Biochemist: The target is acetaldehyde dehydrogenase from Alphaproteobacteria: MSPDLLPARVIATEAARKLLAEIKAEHGPVIFVQSGGCCDGSSPMCFKDGDYLIGSRDVRLGEVDGTPVWISESLYEIWKHSQMILDAAPGHGAGFSLDTGRGMCFLSKARVFSDAEWQALEA

The starting nanobody is: QVQLQESGGGLVQPGGSLRLSCAASGSISSFHGVGWYRQAPGKQRELVAAILTSGSTNYADSVKGRFTISRDNAKNTVYLQMNSLKPEDTAVYYCTAWDASTSTDYWGQGTQVTVSS

The two are predicted to dock like this:
Amino acid sequence: MSPDLLPARVIATEAARKLLAEIKAEHGPVIFVQSGGCCDGSSPMCFKDGDYLIGSRDVRLGEVDGTPVWISESLYEIWKHSQMILDAAPGHGAGFSLDTGRGMCFLSKARVFSDAEWQALEA
Amino acid sequence: QVQLQESGGGLVQPGGSLRLSCAASGSISSFHGVGWYRQAPGKQRELVAAILTSGSTNYADSVKGRFTISRDNAKNTVYLQMNSLKPEDTAVYYCTAWDASTSTDYWGQGTQVTVSS
């Protein structure tokens, strides 16, 4: 199977890449964790590498500019049929996330994979 | 199941200080983050301060330099030291904790802080 035929499970807008670059410049390496129950609802959280404990039930969904994106097994069952689009917009951010208080915050959008895309990911 | 109980709120004059405490009924060291939110009358709830298991802290711009978050893992307690209080700090303050592994957040009942002359 050609890697060029597999859709990425995570992609990012230019706005998200810019915010990520700013945070990495300030804090060094970071990770993303897609949350289902944080204070500001279901949004991605950005932690300094080492501040989040990756467990055996966490799934590496993909990466953005070298920054891994993690999700729990239970959330993966909901997300696995959809491409995650990491974006950024004006807002306060998630309370425990490094984007909090910056004026811009991360958010996750979903695009359902086509049947062809999903079949390629199953193979 | 974790219960969070805030204490230390009250009435204070501008320029005064208060120290809020949040006692947890379960192990606070199992959470990826603990912190404080506040909600003033007629306003949306906002983050005040957070501390992660690594010790890293994050503060709202409006409180930087005046408020300090800390925790005592042995006492299973989170603190918010609030100095140079202003009338705009008047709010109900909520302790919160987040467990990323279960995607579960926990909230206390809140403690009232009133800054008035």

All structures and binding outcomes here are computed predictions, not measurements. What does the binder swap S54T, in CDR2, do?

Structural biologist: S54 has no assignable contacts, because the starting design lacks a reliable pose. The swap is predicted to strengthen binding, so this mutant becomes the reference that edits build on. T54 rests against target D51, perhaps helped by its extra methyl group.

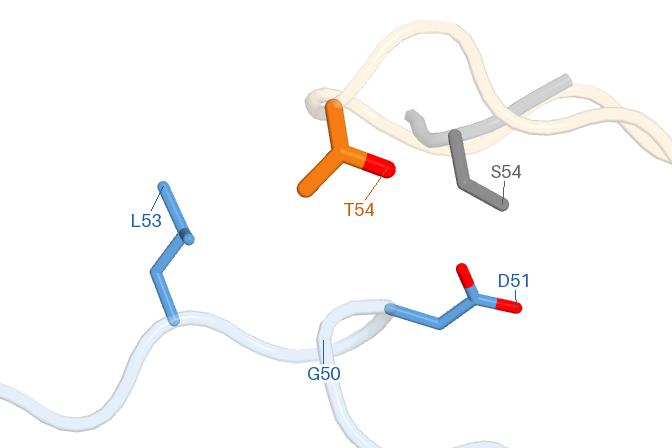
S54T near target G50, D51 and L53, with the old side chain gray, the new one orange and target residues blue. Each close-up shows one of several predicted models, with close polar atoms joined by dashes; the text goes by what most predictions agree on, which may be fewer bonds.

Biochemist: What about L52R, S56Y, T96L and W98V together?

Structural biologist: In CDR2, L52 touches target D51 and S56 hydrogen-bonds to it. In CDR3, T96 grazes target F96, and W98 lies against target M45, F47, Y52 and F96. The mutant underperforms in silico and has no dependable pose. Valine may leave that hydrophobic patch underfilled, though no swap is isolated.

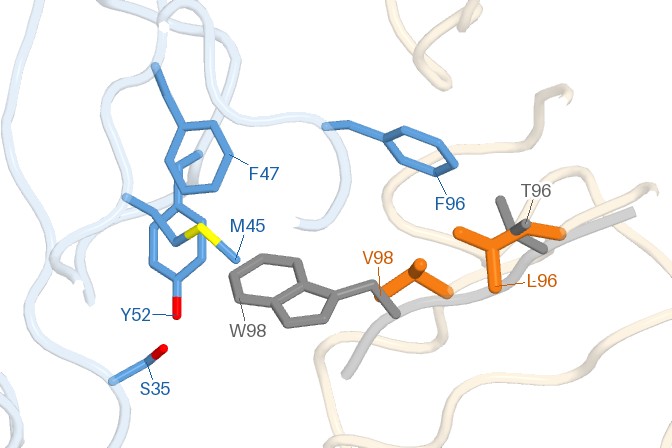
W98V and T96L with target M45, F47, Y52 and F96.

Biochemist: And G33A with S101V?

Structural biologist: G33, in CDR1, just reaches target F96, while S101, in CDR3, has no lasting contact. The pair is expected to enhance affinity and joins the reference. A33 now presses on target F96, and framework Y37 and Q44 gain contacts with target G95 and H92, respectively. V101 still lacks a steady partner, so alanine's methyl is the likelier, but unproven, cause.

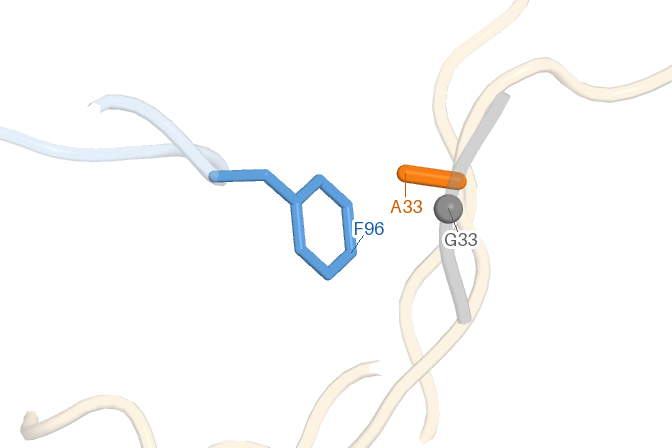
G33A beside target F96.

Biochemist: How does L52P fare?

Structural biologist: L52 sits against target D51. Proline is predicted to weaken binding greatly, leaving no credible pose. It removes a backbone NH and may distort CDR2.

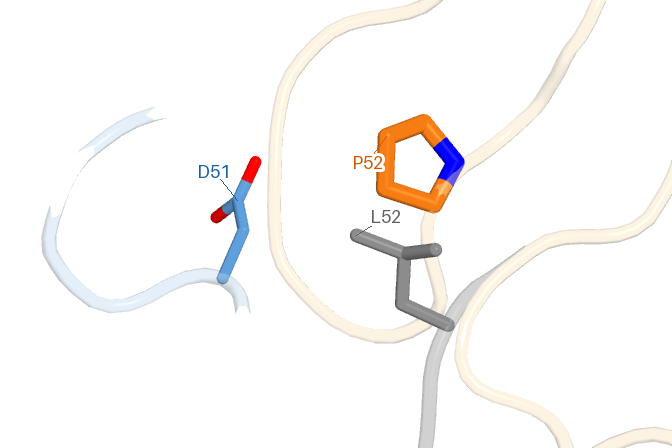
L52P beside target D51.

Biochemist: And T96N?

Structural biologist: T96 only brushes target F96. The swap is expected to reduce affinity sharply, and the pose becomes uncertain. So faint a contact doesn't explain that; perhaps the branched threonine supports the base of CDR3.

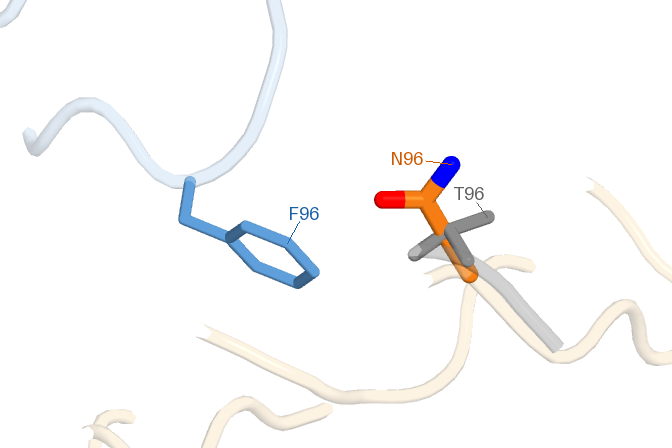
T96N beside target F96.

Biochemist: What happens with H32D, W98L and T102I?

Structural biologist: H32, in CDR1, touches target Y52, W98 covers the hydrophobic patch and target S35, and T102 has no steady partner. This mutant underperforms badly in silico, with no clear placement. Losing tryptophan's bulk with nothing to replace it may contribute.

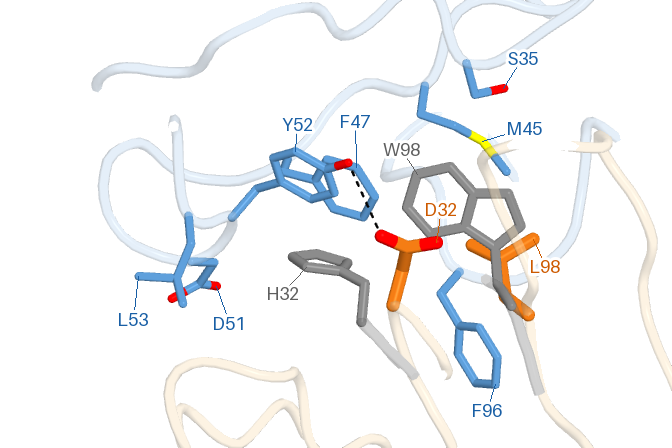
W98L and H32D with target M45, F47, Y52 and F96.

Biochemist: What about A50M, L52H and A97W?

Structural biologist: A50 contacts target F96, A97 skims it, and L52 meets target D51. Binding is predicted to weaken substantially, and no trustworthy pose emerges. Replacing both alanines with large residues could crowd that phenylalanine.

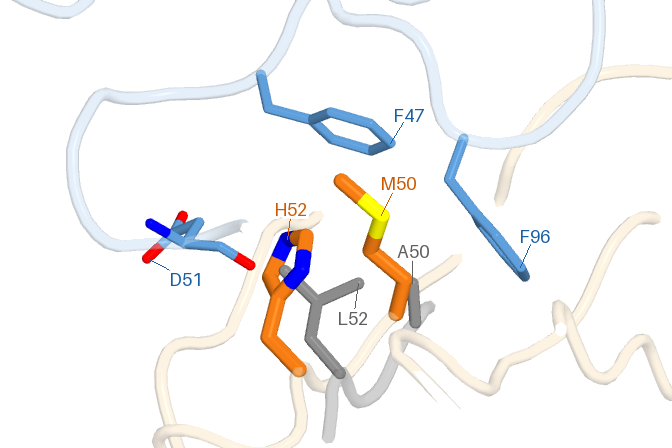
L52H and A50M with target F47, D51 and F96.

Biochemist: And T54W, N58D, T96E and A97I?

Structural biologist: T54 lies against target D51 and L53, N58 grazes target K48 and D51, and T96 and A97 brush target F96. The set is expected to reduce affinity greatly and gives no reliable pose. Acids near an aspartate and a hydrophobic ring could be costly, as could tryptophan's size.

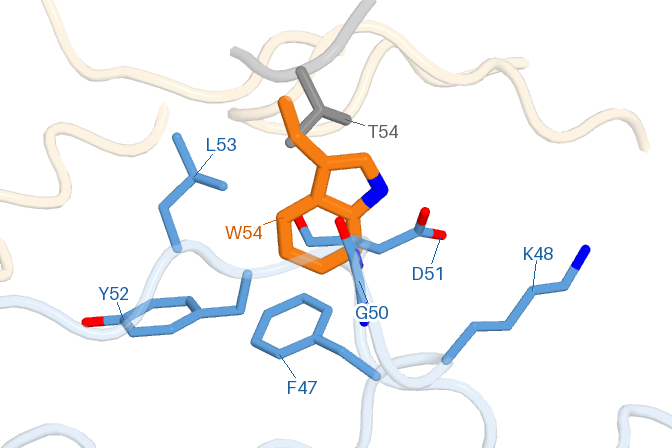
T54W overlaid on the reference pose, near target G50, D51 and L53.

Biochemist: What do L52R and T96V do?

Structural biologist: L52 touches target D51, and T96 skims target F96. In silico, the pair underperforms by a wide margin. Arginine might seem suited to an aspartate, but there is no dependable pose to show a salt bridge, and either swap could be responsible.

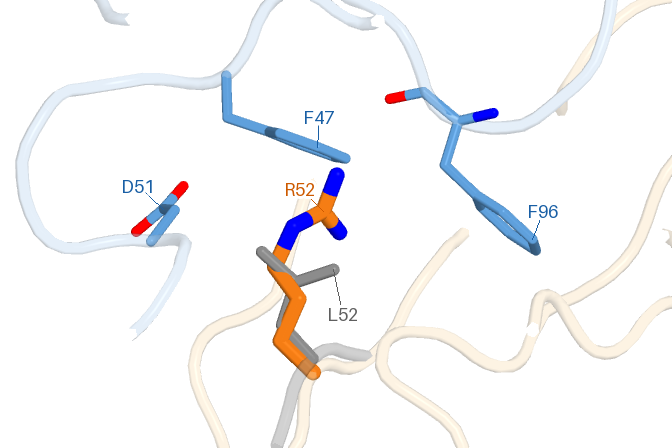
L52R overlaid on the reference pose, near target F47, D51 and F96.

Biochemist: How about A33V, V34I and N58E?

Structural biologist: A33 presses on target F96, V34 grazes it, and N58 just reaches target K48 and D51. These swaps are predicted to weaken binding severely, leaving the placement unresolved. The larger CDR1 residues may not fit, and glutamate may repel target D51.

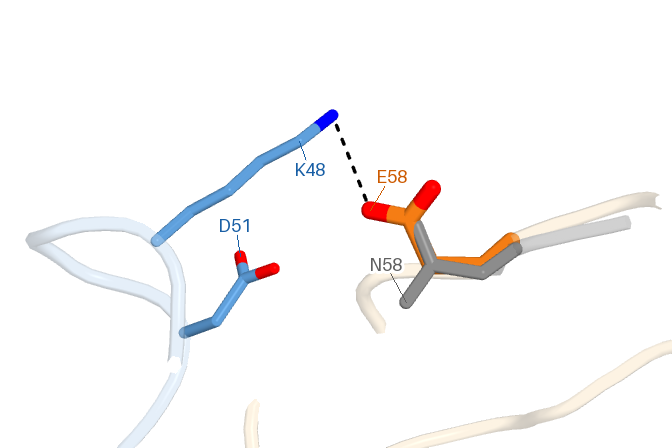
N58E with target K48 and D51.

Biochemist: And H32F, L52I and T54S?

Structural biologist: H32 meets target Y52, L52 target D51, and T54 target D51 and L53. The mutant underperforms in silico. F32 spreads over target F47, D51 and Y52, while I52 touches that aspartate and S54 hydrogen-bonds to it. The pose shifts, adding framework contacts, including a salt bridge from K64 to target E26. However, W98 loses target F47 and position 54 loses target L53, which may outweigh the gains.

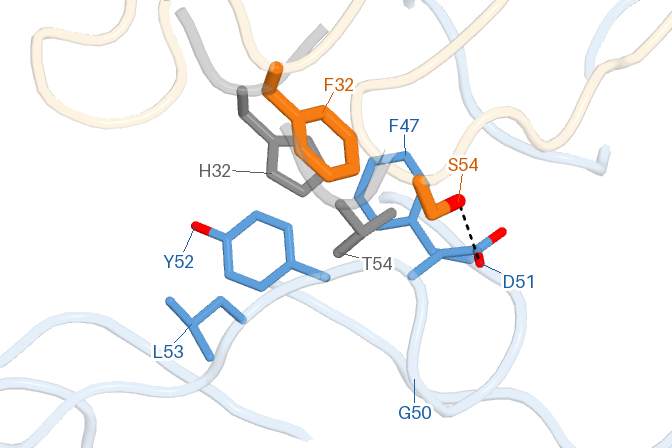
H32F and T54S with target F47, D51, Y52 and L53.

Biochemist: What if H32F comes with T54Y and A97I?

Structural biologist: H32 and T54 contact the target loop from D51 to L53, and A97 brushes target F96. This combination is expected to reduce affinity markedly, with no credible pose. Every swap adds bulk, so crowding is plausible.

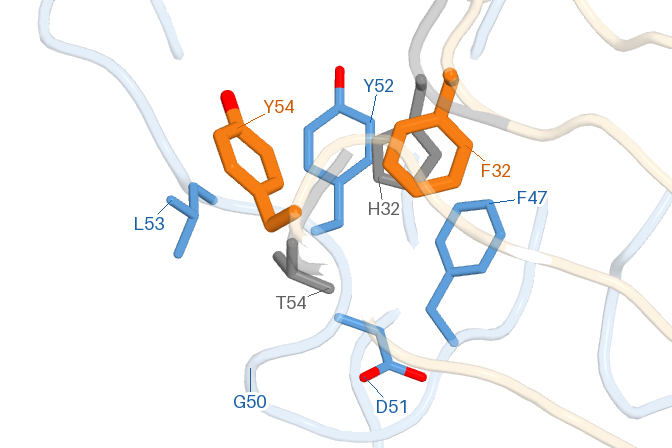
T54Y and H32F with target D51, Y52 and L53.

Biochemist: And H32N alone?

Structural biologist: H32 rests on target Y52. Predicted binding is essentially unchanged, so the reference keeps histidine. N32 retains the contact and adds a hydrogen bond to that tyrosine, while S56 settles against target D51. The histidine ring appears dispensable.

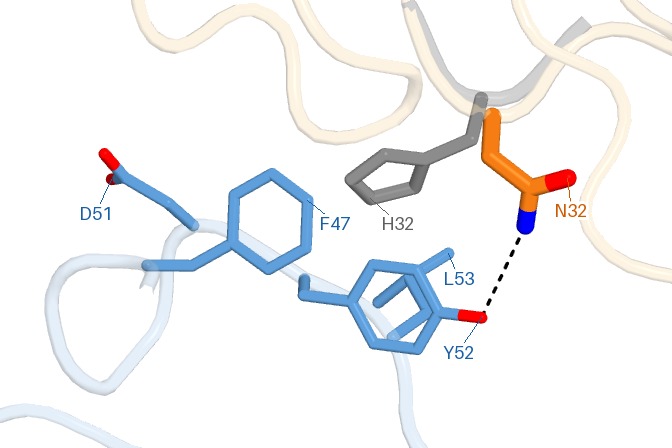
H32N with target F47, D51, Y52 and L53.

Biochemist: What about V34I, T54L, W98V and S103Y?

Structural biologist: V34 skims target F96, T54 meets target D51 and L53, W98 covers the hydrophobic patch, and S103 grazes target S35 and G36. The mutant underperforms heavily in silico and cannot be placed reliably. Losing tryptophan's surface or threonine's hydroxyl might matter.

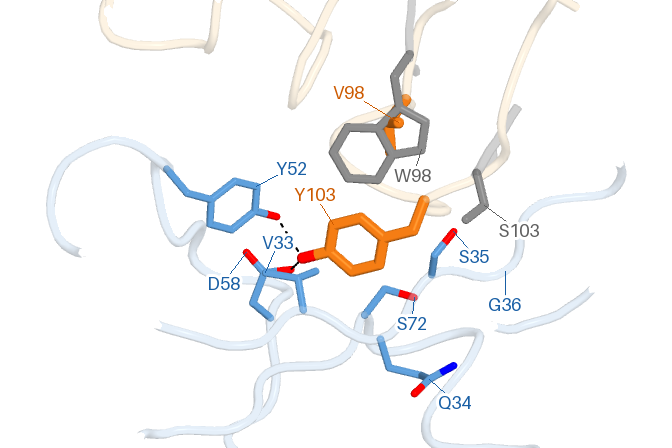
S103Y and W98V with target S35, G36 and Y52.

Biochemist: How do L52F, N58R and S103N fare?

Structural biologist: L52 touches target D51, N58 brushes target K48 and D51, and S103 skims target S35 and G36. The trio outperforms the reference in silico and is carried forward. F52 contacts target F47 as well as D51. R58 forms a salt bridge with target D51, hydrogen-bonds to the backbone of target F96 and leans on target L98. N103 sits against target S35 and G36, hydrogen-bonding to the serine. T54 also gains a bond to the backbone of target G50, though A100 loses target Y52. Turning marginal contacts into complementary ones probably helps.

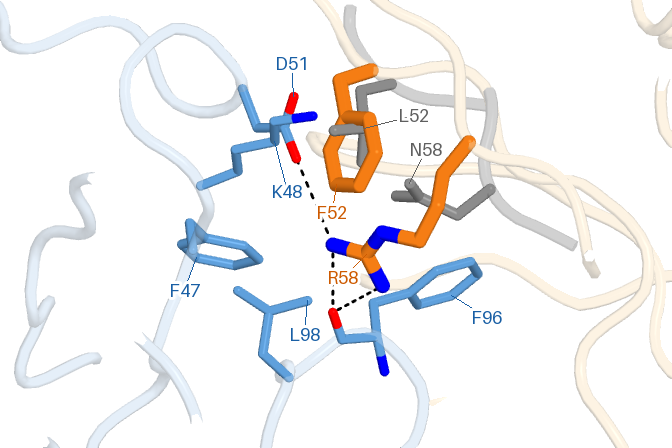
N58R and L52F with target F47, D51, F96 and L98.

Biochemist: And H32D, T53R, W98L and A100V?

Structural biologist: H32 now touches target F47 and Y52, T53 has no steady partner, W98 covers the hydrophobic patch, and A100 grazes target S35 and Y52. The set is expected to enhance affinity and becomes the reference. D32 keeps target Y52, R53 reaches target L53, and binder L98 retains target M45, F47 and F96. V100 nestles among target V33, S35, M45, F47 and Y52, and both V100 and V101 make backbone-to-backbone hydrogen bonds with target G36.

H32D and W98L also appear in an earlier, underperforming mutant, so context seems to matter. Here V100 may fill space that the smaller leucine frees.

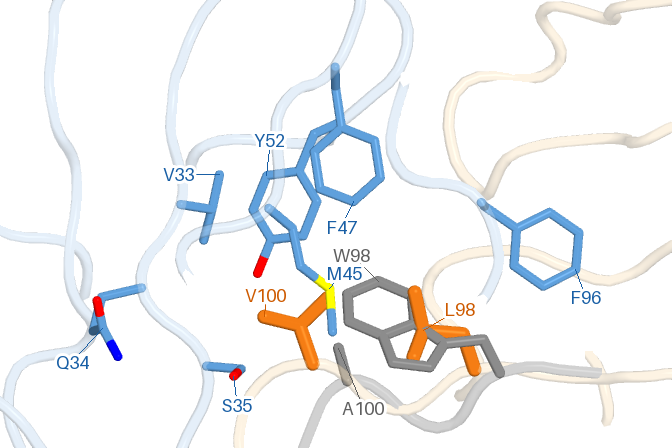
W98L and A100V with target V33, M45, F47, Y52 and F96.

Biochemist: What about F52Y, R53K, T54A and R58N?

Structural biologist: F52 contacts target F47, D51 and F96, and R53 target L53. T54 hydrogen-bonds to the backbone of target G50 and D51, and R58 pairs with that aspartate. The swaps are predicted to weaken binding. Binder Y52 and K53 preserve the packing, and the tyrosine bonds to the backbone of target F96. But A54 keeps only target L53, and N58 merely grazes target L98. Binder L98 also loses target F47, and N103 its bond to target S35. The missing hydrogen bonds and salt bridge are likely causes.

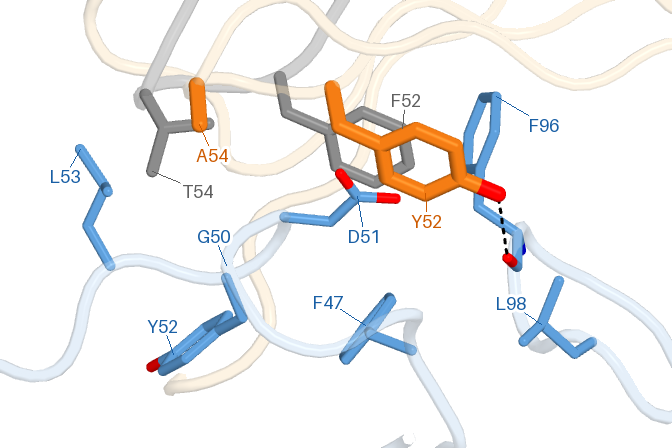
F52Y and T54A with target F47, G50, D51, L53 and F96.

Biochemist: And A33S, T54E and A97L?

Structural biologist: A33 presses on target F96, A97 brushes it, and T54 holds target G50, D51 and L53. This mutant underperforms greatly in silico, with no dependable pose. Glutamate may repel target D51, and serine may suit the aromatic ring less than alanine does.

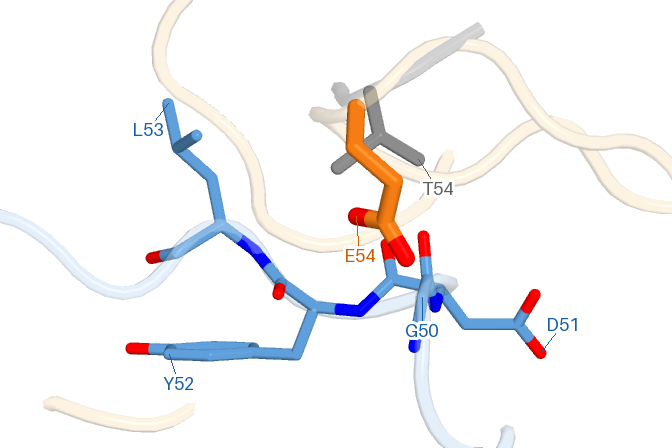
T54E overlaid on the reference pose, near target G50, D51 and L53.

Biochemist: What do R58F and N103Q do?

Structural biologist: R58 engages target D51, F96 and L98, while N103 hydrogen-bonds to target S35 and the backbone of G36. The pair is expected to reduce affinity sharply. F58 finds no steady partner. Q103 still touches target S35 and G36 but bonds to the backbone of target S43 instead. R53 loses target L53, and V100 loses target S35 and its bond to target G36. Removing the charge and lengthening the amide may loosen both loops.

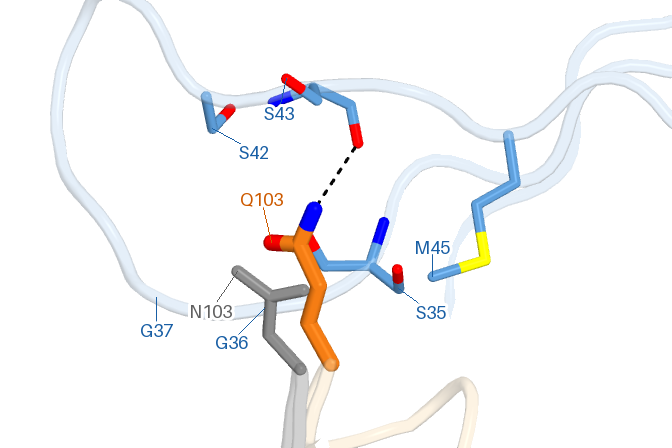
N103Q with target S35, G36 and S43.

Biochemist: Which design is best overall?

Structural biologist: The current reference, which far outperforms the start in silico. It carries H32D, G33A, L52F, T53R, S54T, N58R, W98L, A100V, S101V and S103N: QVQLQESGGGLVQPGGSLRLSCAASGSISSFDAVGWYRQAPGKQRELVAAIFRTGSTRYADSVKGRFTISRDNAKNTVYLQMNSLKPEDTAVYYCTALDVVTNTDYWGQGTQVTVSS

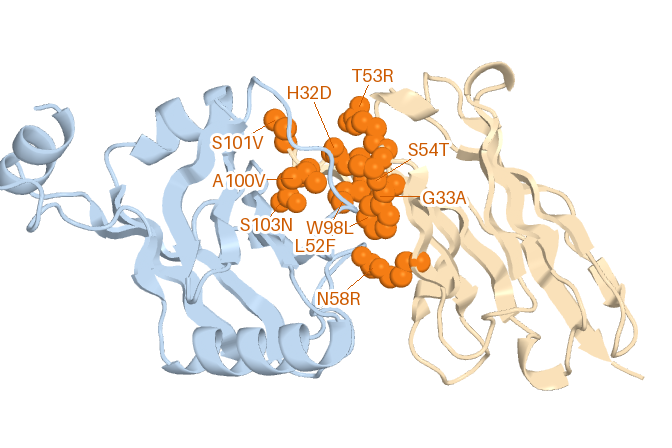
The final complex, with the target pale blue, the binder pale orange and side chains that differ from the start as orange spheres.

Biochemist: So what does this target want from a binder?

Structural biologist: The predictions favor closely fitted hydrophobic cover for target M45, F47, Y52 and F96. The binder supplies it with small alanines at 33 and 50, an aromatic ring at 52, and leucine at 98 paired with valine at 100. Around target D51, they favor hydrogen-bond donors and positive charge: binder T54, S56 and R58. Along target S35 and G36, they favor backbone pairing from binder 100 and 101, plus a short amide at 103.

On the binder, they disfavor proline at 52 and asparagine at 96, each tested alone. Combined swaps suggest, less certainly, avoiding acids at 54 and 58, bulk at 54 and 97, removal of R58, and a smaller residue at 98 without compensating packing nearby.